Engineer: The site on this cupin type-2 domain-containing protein from Chloroflexota mixes greasy side chains, prolines and glycines with charges of both signs. How does an antibody cover the nonpolar parts without burying a charge that has no partner?

The target sequence: MGKTRTVGHLERTSMPNIYFPDLKSKAVFAPDGPKPQFLFDAPQFKALVVGLEAGQQIPIHPGEAAMYHFLEGEGLMTVDDETFDVKPGVTVIAPGGAKRGVNAKTRIVFLGSKGES

The starting Fv, with heavy (HC) and light (LC) chains each numbered sequentially: VH: QVQLKQSGPGLVQPSQSLSITCTVSGFSLKKYFIHWVRQSPGKGLEWLGLIFGKRGKEYSPAFISRLSISEDNSKSQVFFKMNSLQADDTAIYFCARDDKSIFGWGFDYWGQGTSVTVSS VL: DIVMTQSQKFMSTTVGDRVSITCKASQNIFNFLAWYQQKPGQSPKLLIYSANTRATGVPDRFTGSGSGTDFTLTISNMQSEDLADYFCQQWGFLGTYTFGGGTKLEIK

The predicted pose of the binder on its target:
Amino acid sequence: MGKTRTVGHLERTSMPNIYFPDLKSKAVFAPDGPKPQFLFDAPQFKALVVGLEAGQQIPIHPGEAAMYHFLEGEGLMTVDDETFDVKPGVTVIAPGGAKRGVNAKTRIVFLGSKGES
Amino acid sequence: QVQLKQSGPGLVQPSQSLSITCTVSGFSLKKYFIHWVRQSPGKGLEWLGLIFGKRGKEYSPAFISRLSISEDNSKSQVFFKMNSLQADDTAIYFCARDDKSIFGWGFDYWGQGTSVTVSS
Amino acid sequence: DIVMTQSQKFMSTTVGDRVSITCKASQNIFNFLAWYQQKPGQSPKLLIYSANTRATGVPDRFTGSGSGTDFTLTISNMQSEDLADYFCQQWGFLGTYTFGGGTKLEIK
Repeated sequence: MGKTRTVGHLERTSMPNIYFPDLKSKAVFAPDGPKPQFLFDAPQFKALVVGLEAGQQIPIHPGEAAMYHFLEGEGLMTVDDETFDVKPGVTVIAPGGAKRGVNAKTRIVFLGSKGES
Repeated sequence: QVQLKQSGPGLVQPSQSLSITCTVSGFSLKKYFIHWVRQSPGKGLEWLGLIFGKRGKEYSPAFISRLSISEDNSKSQVFFKMNSLQADDTAIYFCARDDKSIFGWGFDYWGQGTSVTVSS
Repeated sequence: DIVMTQSQKFMSTTVGDRVSITCKASQNIFNFLAWYQQKPGQSPKLLIYSANTRATGVPDRFTGSGSGTDFTLTISNMQSEDLADYFCQQWGFLGTYTFGGGTKLEIK
């Protein structure tokens, strides 16, 4: 089994994608757990869209300084000792080294970005 | 080319300290976690702790009282120190890289291991 | 702590066989599970992450499956170079990382 490629379609562009008019459509939902989708992946800046089904989690873990901007759904986000309700429009910024995690109460979509710390 | 090279002593007296240096190349310590894991015949693989930059450290509760992990990014080095070694600390000690691109992807590159014997 | 249990320490097999190695987590860990292969005298090698995603360069005869608490590594068409120890590992939301006890594949 190889990875499926659409033959005859433009699978790559001649320029990097810089315009994303429908971020939520980039989210992938998988029954076994979250599957992040990179929008942009460079050494000093990364952007990705994450879909979580209801009840899924991103376990508490340390990480780089990162922004989490919620586009769909409701849940909880933990940063160190604090837990925040999240819903569309909420932004949470986790400082570098802080432990962070996400719990999906409903199906969630969020935009994540991280830069140099 | 991603590489983790380990150095340190192979024979340690009881109650003494173990120090291992993990020197990395092909990536920045600023962007990856470095984990420490040991392997012994009786206990298998045991996670010991991690470091991510100057502020991101975690130690396994079983080792927190005697374990210290630090780094010098300018030298691309991570330092592992464990105090008060006993015979059952005899193991192969590994450093390993973890790309935390928001989700854990497992430990994708490992050092060659440092075989440590705590003699009686 | 999250305990990872590999109930079979040894499994006998032959080249060409289909082998399934199981791993059970003491609580729901969703898909936050990795599988490693380790040959004698070598460091562990990442085979599978996110429960079912093959790491770069891993042959497609290695398949990870399961989620939640029950996970399986399947090796189809067993090859002689696949004789090794196999470990599961959870990447837990509790900030710890624990391994299963390992399963050694041996020639029957």

Analyst: That depends on the shape and neighbors of each side chain. All structures and binding effects here are a model's predictions, not measurements. Each variant is compared with the parent sequence, meaning the best design so far.

Engineer: Would HC R55→L + LC F32→L + LC W91→Y leave the antibody binding any differently from the parent sequence?

Analyst: Yes, it is predicted to bind far more weakly. In the parent, HC R55 rests against target G97, while LC F32 and W91 both cover target P59. Aromatic faces suit proline rings, so shrinking both may be costly, but the variant has no reliable placement from which to judge.

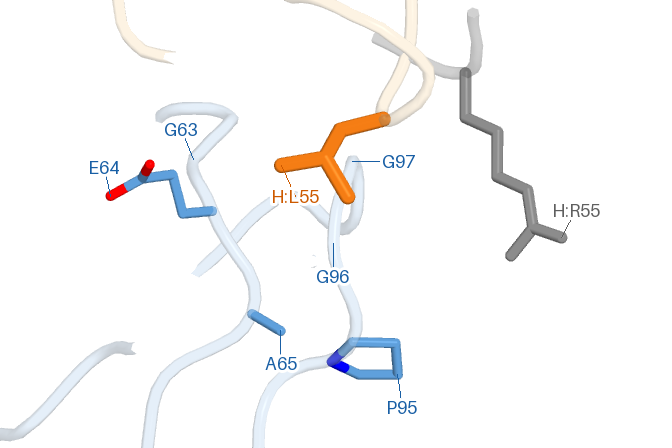
HC R55→L is overlaid on the parent's pose near target G96 and G97, with the old side chain gray, the new one orange and target residues blue. Each close-up shows one of several predicted models, with close polar atoms joined by dashes; only those that persist from model to model count as bonds in the text.

Engineer: Would LC F30→W make the binder better?

Analyst: Probably, yes; predicted binding improves. In LC CDR1, F30 lies against target G55, Q56 and Q57. Tryptophan keeps G55 and Q56, leaves Q57 and reaches D32. Its broader ring plausibly spans the gap between that strand and the neighboring loop. W30 joins the parent sequence.

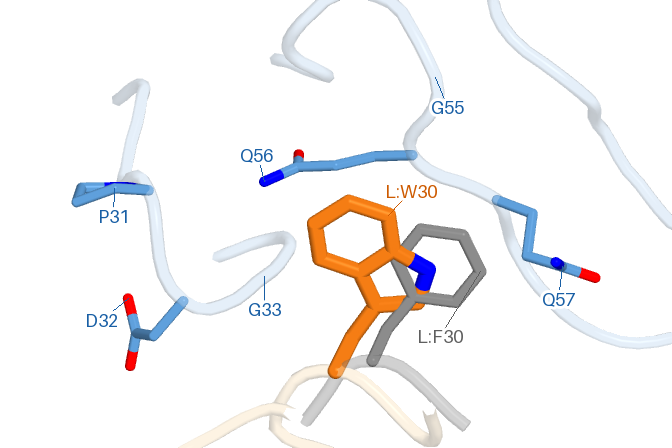
LC F30→W is shown with target D32, G55, Q56 and Q57.

Engineer: How does HC R55→F + HC I102→L + LC W30→L compare with the parent in affinity?

Analyst: It is predicted to fall far short. In the parent, HC R55 only grazes the target, HC I102 meets target L48, and LC W30 supplies the broad ring. Losing that ring may matter, but the modelled complex is too uncertain to separate the replacements.

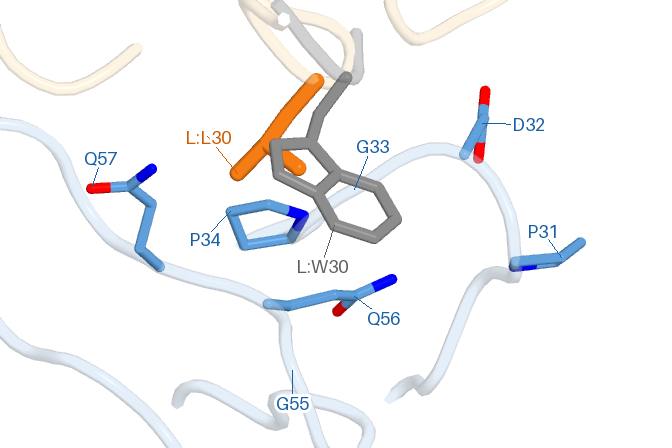
LC W30→L appears beside target D32, G55 and Q56.

Engineer: Does HC F52→W + HC S101→Y + LC N31→V reduce affinity?

Analyst: Yes, predicted affinity drops sharply, and no dependable binding arrangement emerges. Both HC replacements add bulk, at F52 beside target G63 and E64, and at S101 near target H61 and K114. LC N31 hydrogen-bonds to the backbone of target D32 and P34, and valine has no polar side chain to offer that loop. Either crowding or lost bonding could be responsible.

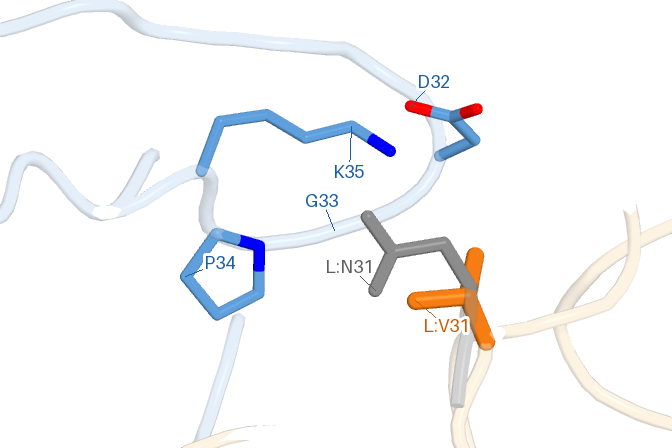
LC N31→V is shown against the target loop from D32 to K35.

Engineer: Would LC W30→K + LC N31→V change the binding?

Analyst: Yes, it is expected to be much weaker. These neighbors both hold target D32 in the parent. Lysine could in principle pair with that aspartate, but the model finds no convincing fit. Removing the flat ring and the amide together probably undermines this edge of the interface.

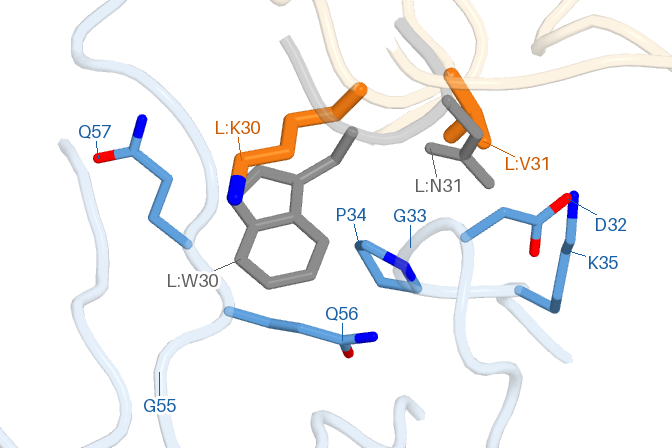
LC W30→K + LC N31→V are drawn with target D32, G33, P34 and Q56.

Engineer: Would HC F33→V + HC F52→R + LC W30→L be an improvement?

Analyst: Probably not; it looks far worse in the prediction. HC F33 and F52 together cover target P62, G63 and E64, and LC W30 covers another patch. All three rings disappear at once, and without a trustworthy pose I cannot tell which loss matters.

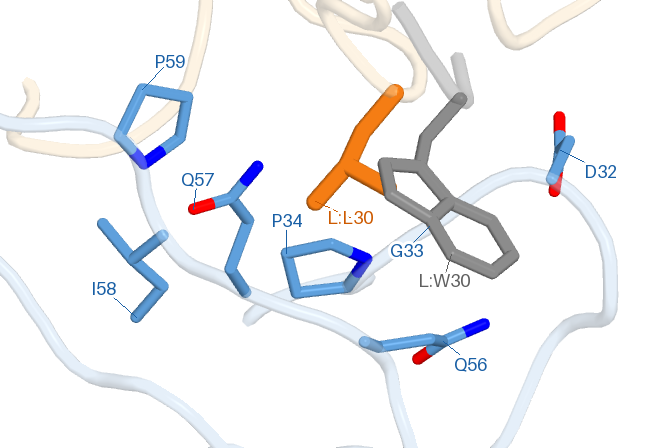
LC W30→L is seen near target D32, Q56 and Q57.

Engineer: Where does HC K31→N + HC E58→W + LC N31→T stand relative to the parent?

Analyst: Far below it in predicted affinity, with the docking unresolved. The parent has salt bridges from HC K31 to target E116 and from HC E58 to target K99, and neutral replacements can form neither. Threonine also puts a shorter, branched side chain where LC N31 meets the target backbone.

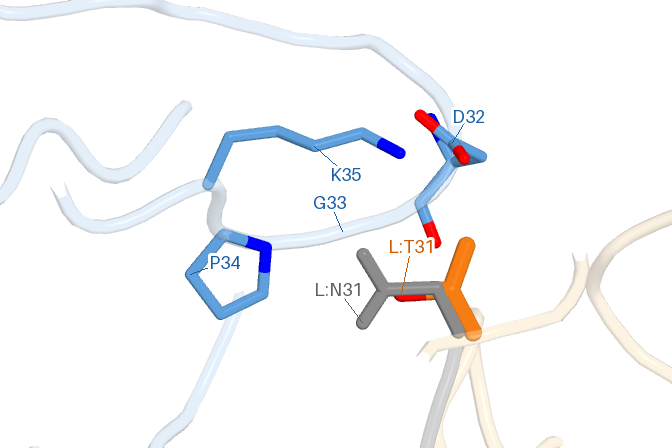
LC N31→T is overlaid on the parent's pose beside target D32, G33 and P34.

Engineer: Does LC F32→P + LC Y97→D weaken binding?

Analyst: Yes, computed affinity falls steeply. LC F32 touches target P34 and P59, whereas LC Y97 only brushes target H61. Proline removes the aromatic face and constrains the backbone, while aspartate adds a charge near the interface. Both are plausible causes, but the variant's placement is uncertain.

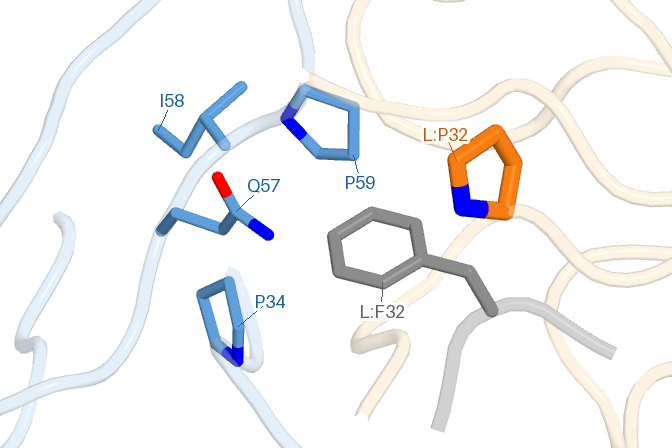
LC F32→P is shown with target P34 and P59.

Engineer: Would HC K31→R + HC F33→L bind any differently?

Analyst: Yes, far more strongly by prediction. In HC CDR1, K31 pairs with target E116 and hydrogen-bonds to the backbone of target P43. Arginine instead forms a salt bridge with target E64, despite approaching positive target K46. Leucine keeps target P62 but releases G63.

Nearby, HC F52 gains target P62 and G97, and HC K57 gains a backbone hydrogen bond to target K99, although LC W91 loses target P59. The smaller leucine may let HC CDR2 settle closer, but neither replacement is tested alone. Both are carried forward.

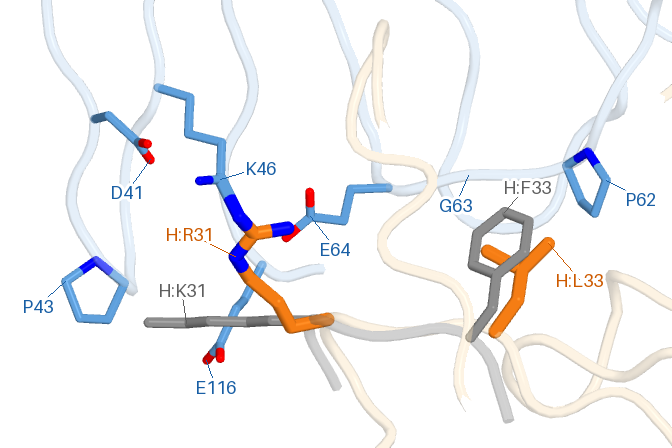
HC K31→R + HC F33→L are drawn among target K46, P62, G63, E64 and E116.

Engineer: Would HC L33→F + HC S101→D + LC F93→Q make it better?

Analyst: Probably not; predicted binding is worse. HC D101 forms a salt bridge with target K46, which serine merely touches, and meets target F38. However, LC Q93 loses the phenylalanine's hold on target Q57 and P59. HC F33 regains target G63, while the recent HC CDR2 gains vanish. The salt bridge and new contacts from LC L94 apparently do not compensate.

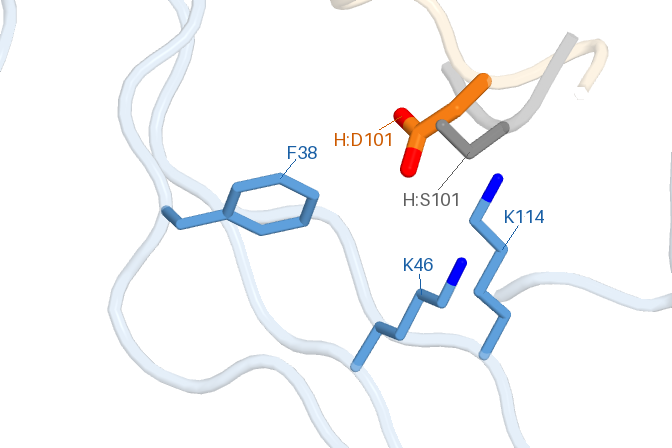
HC S101→D is shown near target F38, K46 and K114.

Engineer: How does HC F52→L compare with the parent?

Analyst: It matches the parent closely in predicted affinity. Leucine keeps target P62 and G63 but gives up E64 and G97, while LC W91 recovers target P59. A smaller hydrophobic side chain seems adequate at this HC CDR2 position. The parent keeps F52.

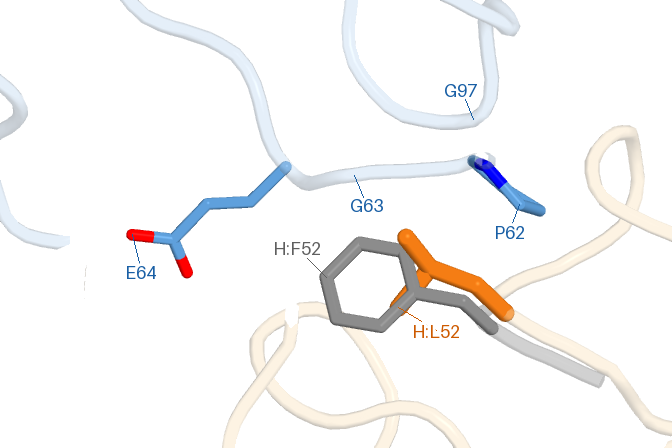
HC F52→L appears with target P62, G63, E64 and G97.

Engineer: Does LC F32→L reduce affinity?

Analyst: Yes, modelled affinity decreases. Phenylalanine spans target P34, Q57, I58 and P59, but leucine reaches only P59, and LC F93 also slips off that proline. Here greasiness alone seems insufficient, probably because the ring's width is needed to bridge separate target segments.

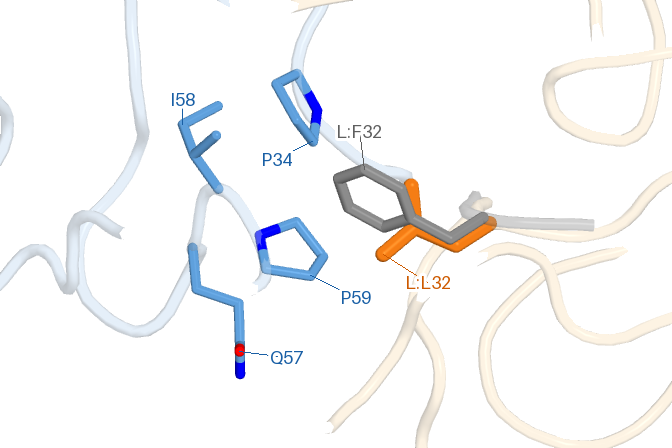
LC F32→L is drawn beside target P34, Q57, I58 and P59.

Engineer: Would HC G56→L + HC K100→L + LC N31→S alter the binding?

Analyst: Yes, it is predicted to be far weaker, with no clear way of docking. HC G56 sits at the fringe of target P62 and G97, where leucine could crowd the loop. HC K100 touches target H61 and bonds through its backbone to target K114. Serine may be too short to replace LC N31 against the target loop, though the effects cannot be separated.

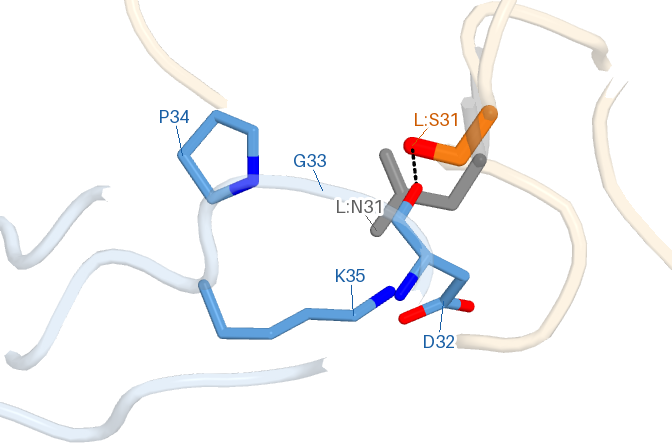
LC N31→S is shown with target D32, G33 and P34.

Engineer: Would HC K57→Y + LC W30→H improve the binder?

Analyst: Probably not; the prediction is much worse. HC Y57 preserves the backbone hydrogen bond to target K99. LC H30 keeps target Q56 and hydrogen-bonds to the backbone of target Q57, but loses D32 and G55. Reduced coverage may hurt, although these contacts do not fully explain so large a drop.

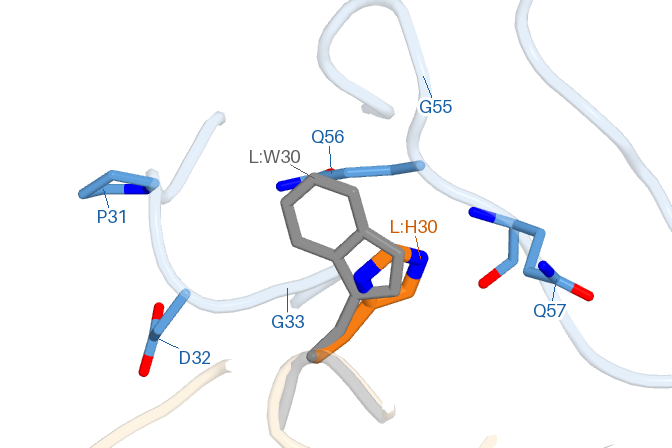
LC W30→H is seen among target D32, G55, Q56 and Q57.

Engineer: How does HC K100→D + LC G92→F + LC L94→Y compare in affinity?

Analyst: It is predicted to outperform the parent. In HC CDR3, D100 trades lysine's contact with target H61 and backbone bond to target K114 for a salt bridge with K114. It also hydrogen-bonds to the backbone of target E64, despite their like charges.

In LC CDR3, G92 hardly reaches the target and L94 makes no lasting contact. F92 now covers target Q57 and P59, and Y94 lies along target I60, H61, P62 and K99. Some contacts elsewhere go, including the HC K57 backbone bond. Charge pairing and added coverage may both contribute, and all three replacements enter the parent sequence.

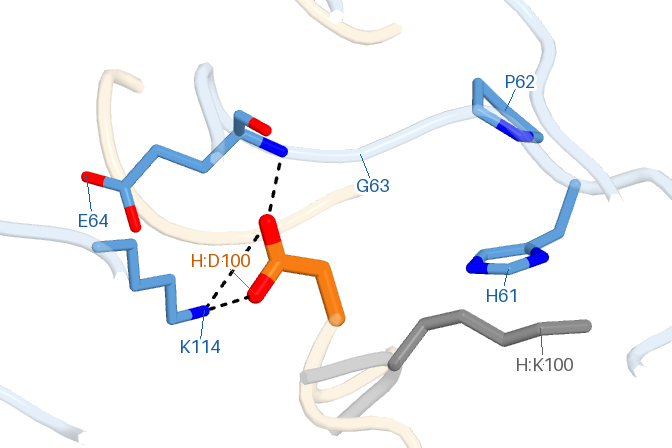
HC K100→D is shown with target H61, E64 and K114.

Engineer: Does LC Y94→R cost affinity?

Analyst: Yes, predicted affinity declines. Arginine still reaches target I60 and K99 but loses H61 and P62, and it brings a positive charge close to that lysine. Lost ring contact and repulsion are both likely reasons.

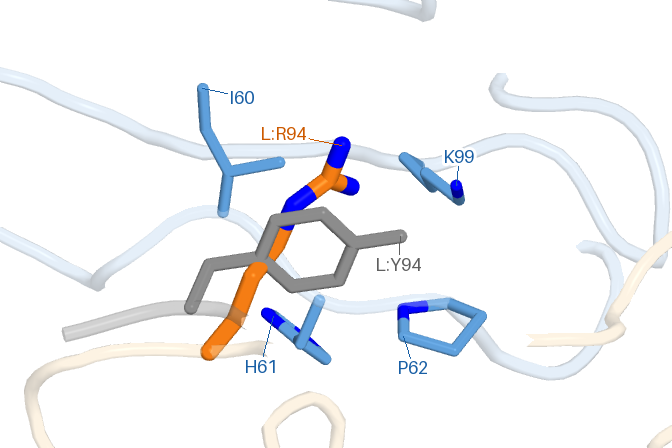
LC Y94→R appears beside target I60, H61, P62 and K99.

Engineer: Would HC I102→F leave binding any different?

Analyst: No, essentially no different in the prediction. In HC CDR3, isoleucine contacts target L48, I58 and F110. Phenylalanine keeps L48 and exchanges the others for A66, Y68 and G112. This largely hydrophobic patch seems to accept either shape, so I102 stays.

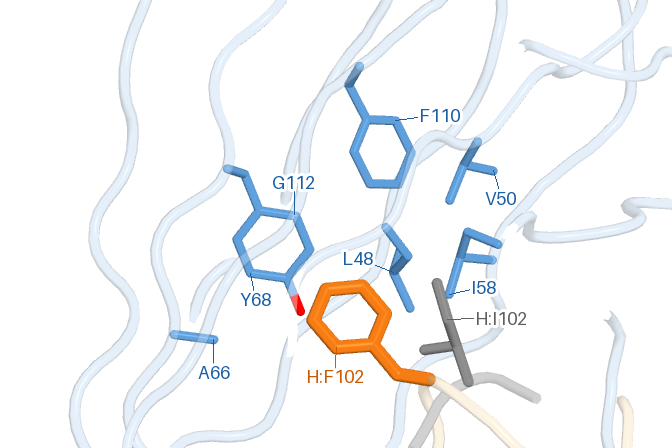
HC I102→F is drawn among target L48, I58, A66, Y68, F110 and G112.

Engineer: Which design comes out best overall?

Analyst: The one carrying HC K31→R + HC F33→L + HC K100→D + LC F30→W + LC G92→F + LC L94→Y. It is predicted to bind far better than the start, with a confidently modelled interface.

Its sequence: VH: QVQLKQSGPGLVQPSQSLSITCTVSGFSLKRYLIHWVRQSPGKGLEWLGLIFGKRGKEYSPAFISRLSISEDNSKSQVFFKMNSLQADDTAIYFCARDDDSIFGWGFDYWGQGTSVTVSS VL: DIVMTQSQKFMSTTVGDRVSITCKASQNIWNFLAWYQQKPGQSPKLLIYSANTRATGVPDRFTGSGSGTDFTLTISNMQSEDLADYFCQQWFFYGTYTFGGGTKLEIK

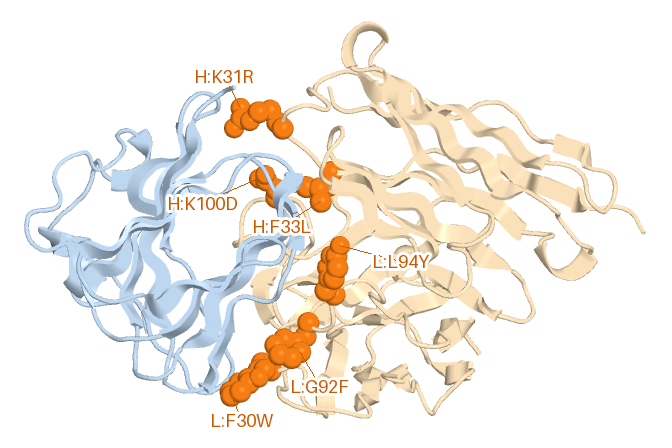
The final complex shows the target in pale blue and the binder in pale orange, with side chains that differ from the start as orange spheres.

Engineer: What does this target want from a binder?

Analyst: The predictions favor broad aromatic faces over its prolines and exposed backbone. Single replacements support this at LC W30, against target D32, G55 and Q56; at LC F32, between target P34 and P59; and at LC Y94, along target I60 to P62. LC F92 extends that coverage.

HC I102, F103 and W105 supply nonpolar bulk around target F38, L48 and I58, while HC L33, L50 and F52 cover target P62 and G63. HC positions 52 and 102 each tolerate an aliphatic or aromatic side chain.

The favored design also pairs charges: HC R31 with target E64, HC R55 with target D80, HC E58 with target K99, and HC D100 with target K114. LC N31 holds the backbone of the target's D32 loop, and every variant replacing it fares far worse, though always alongside other changes.

The predictions argue against shrinking the LC CDR1 rings, placing a positive charge at LC 94 beside target K99, or assuming that a new polar bond will make up for lost aromatic coverage.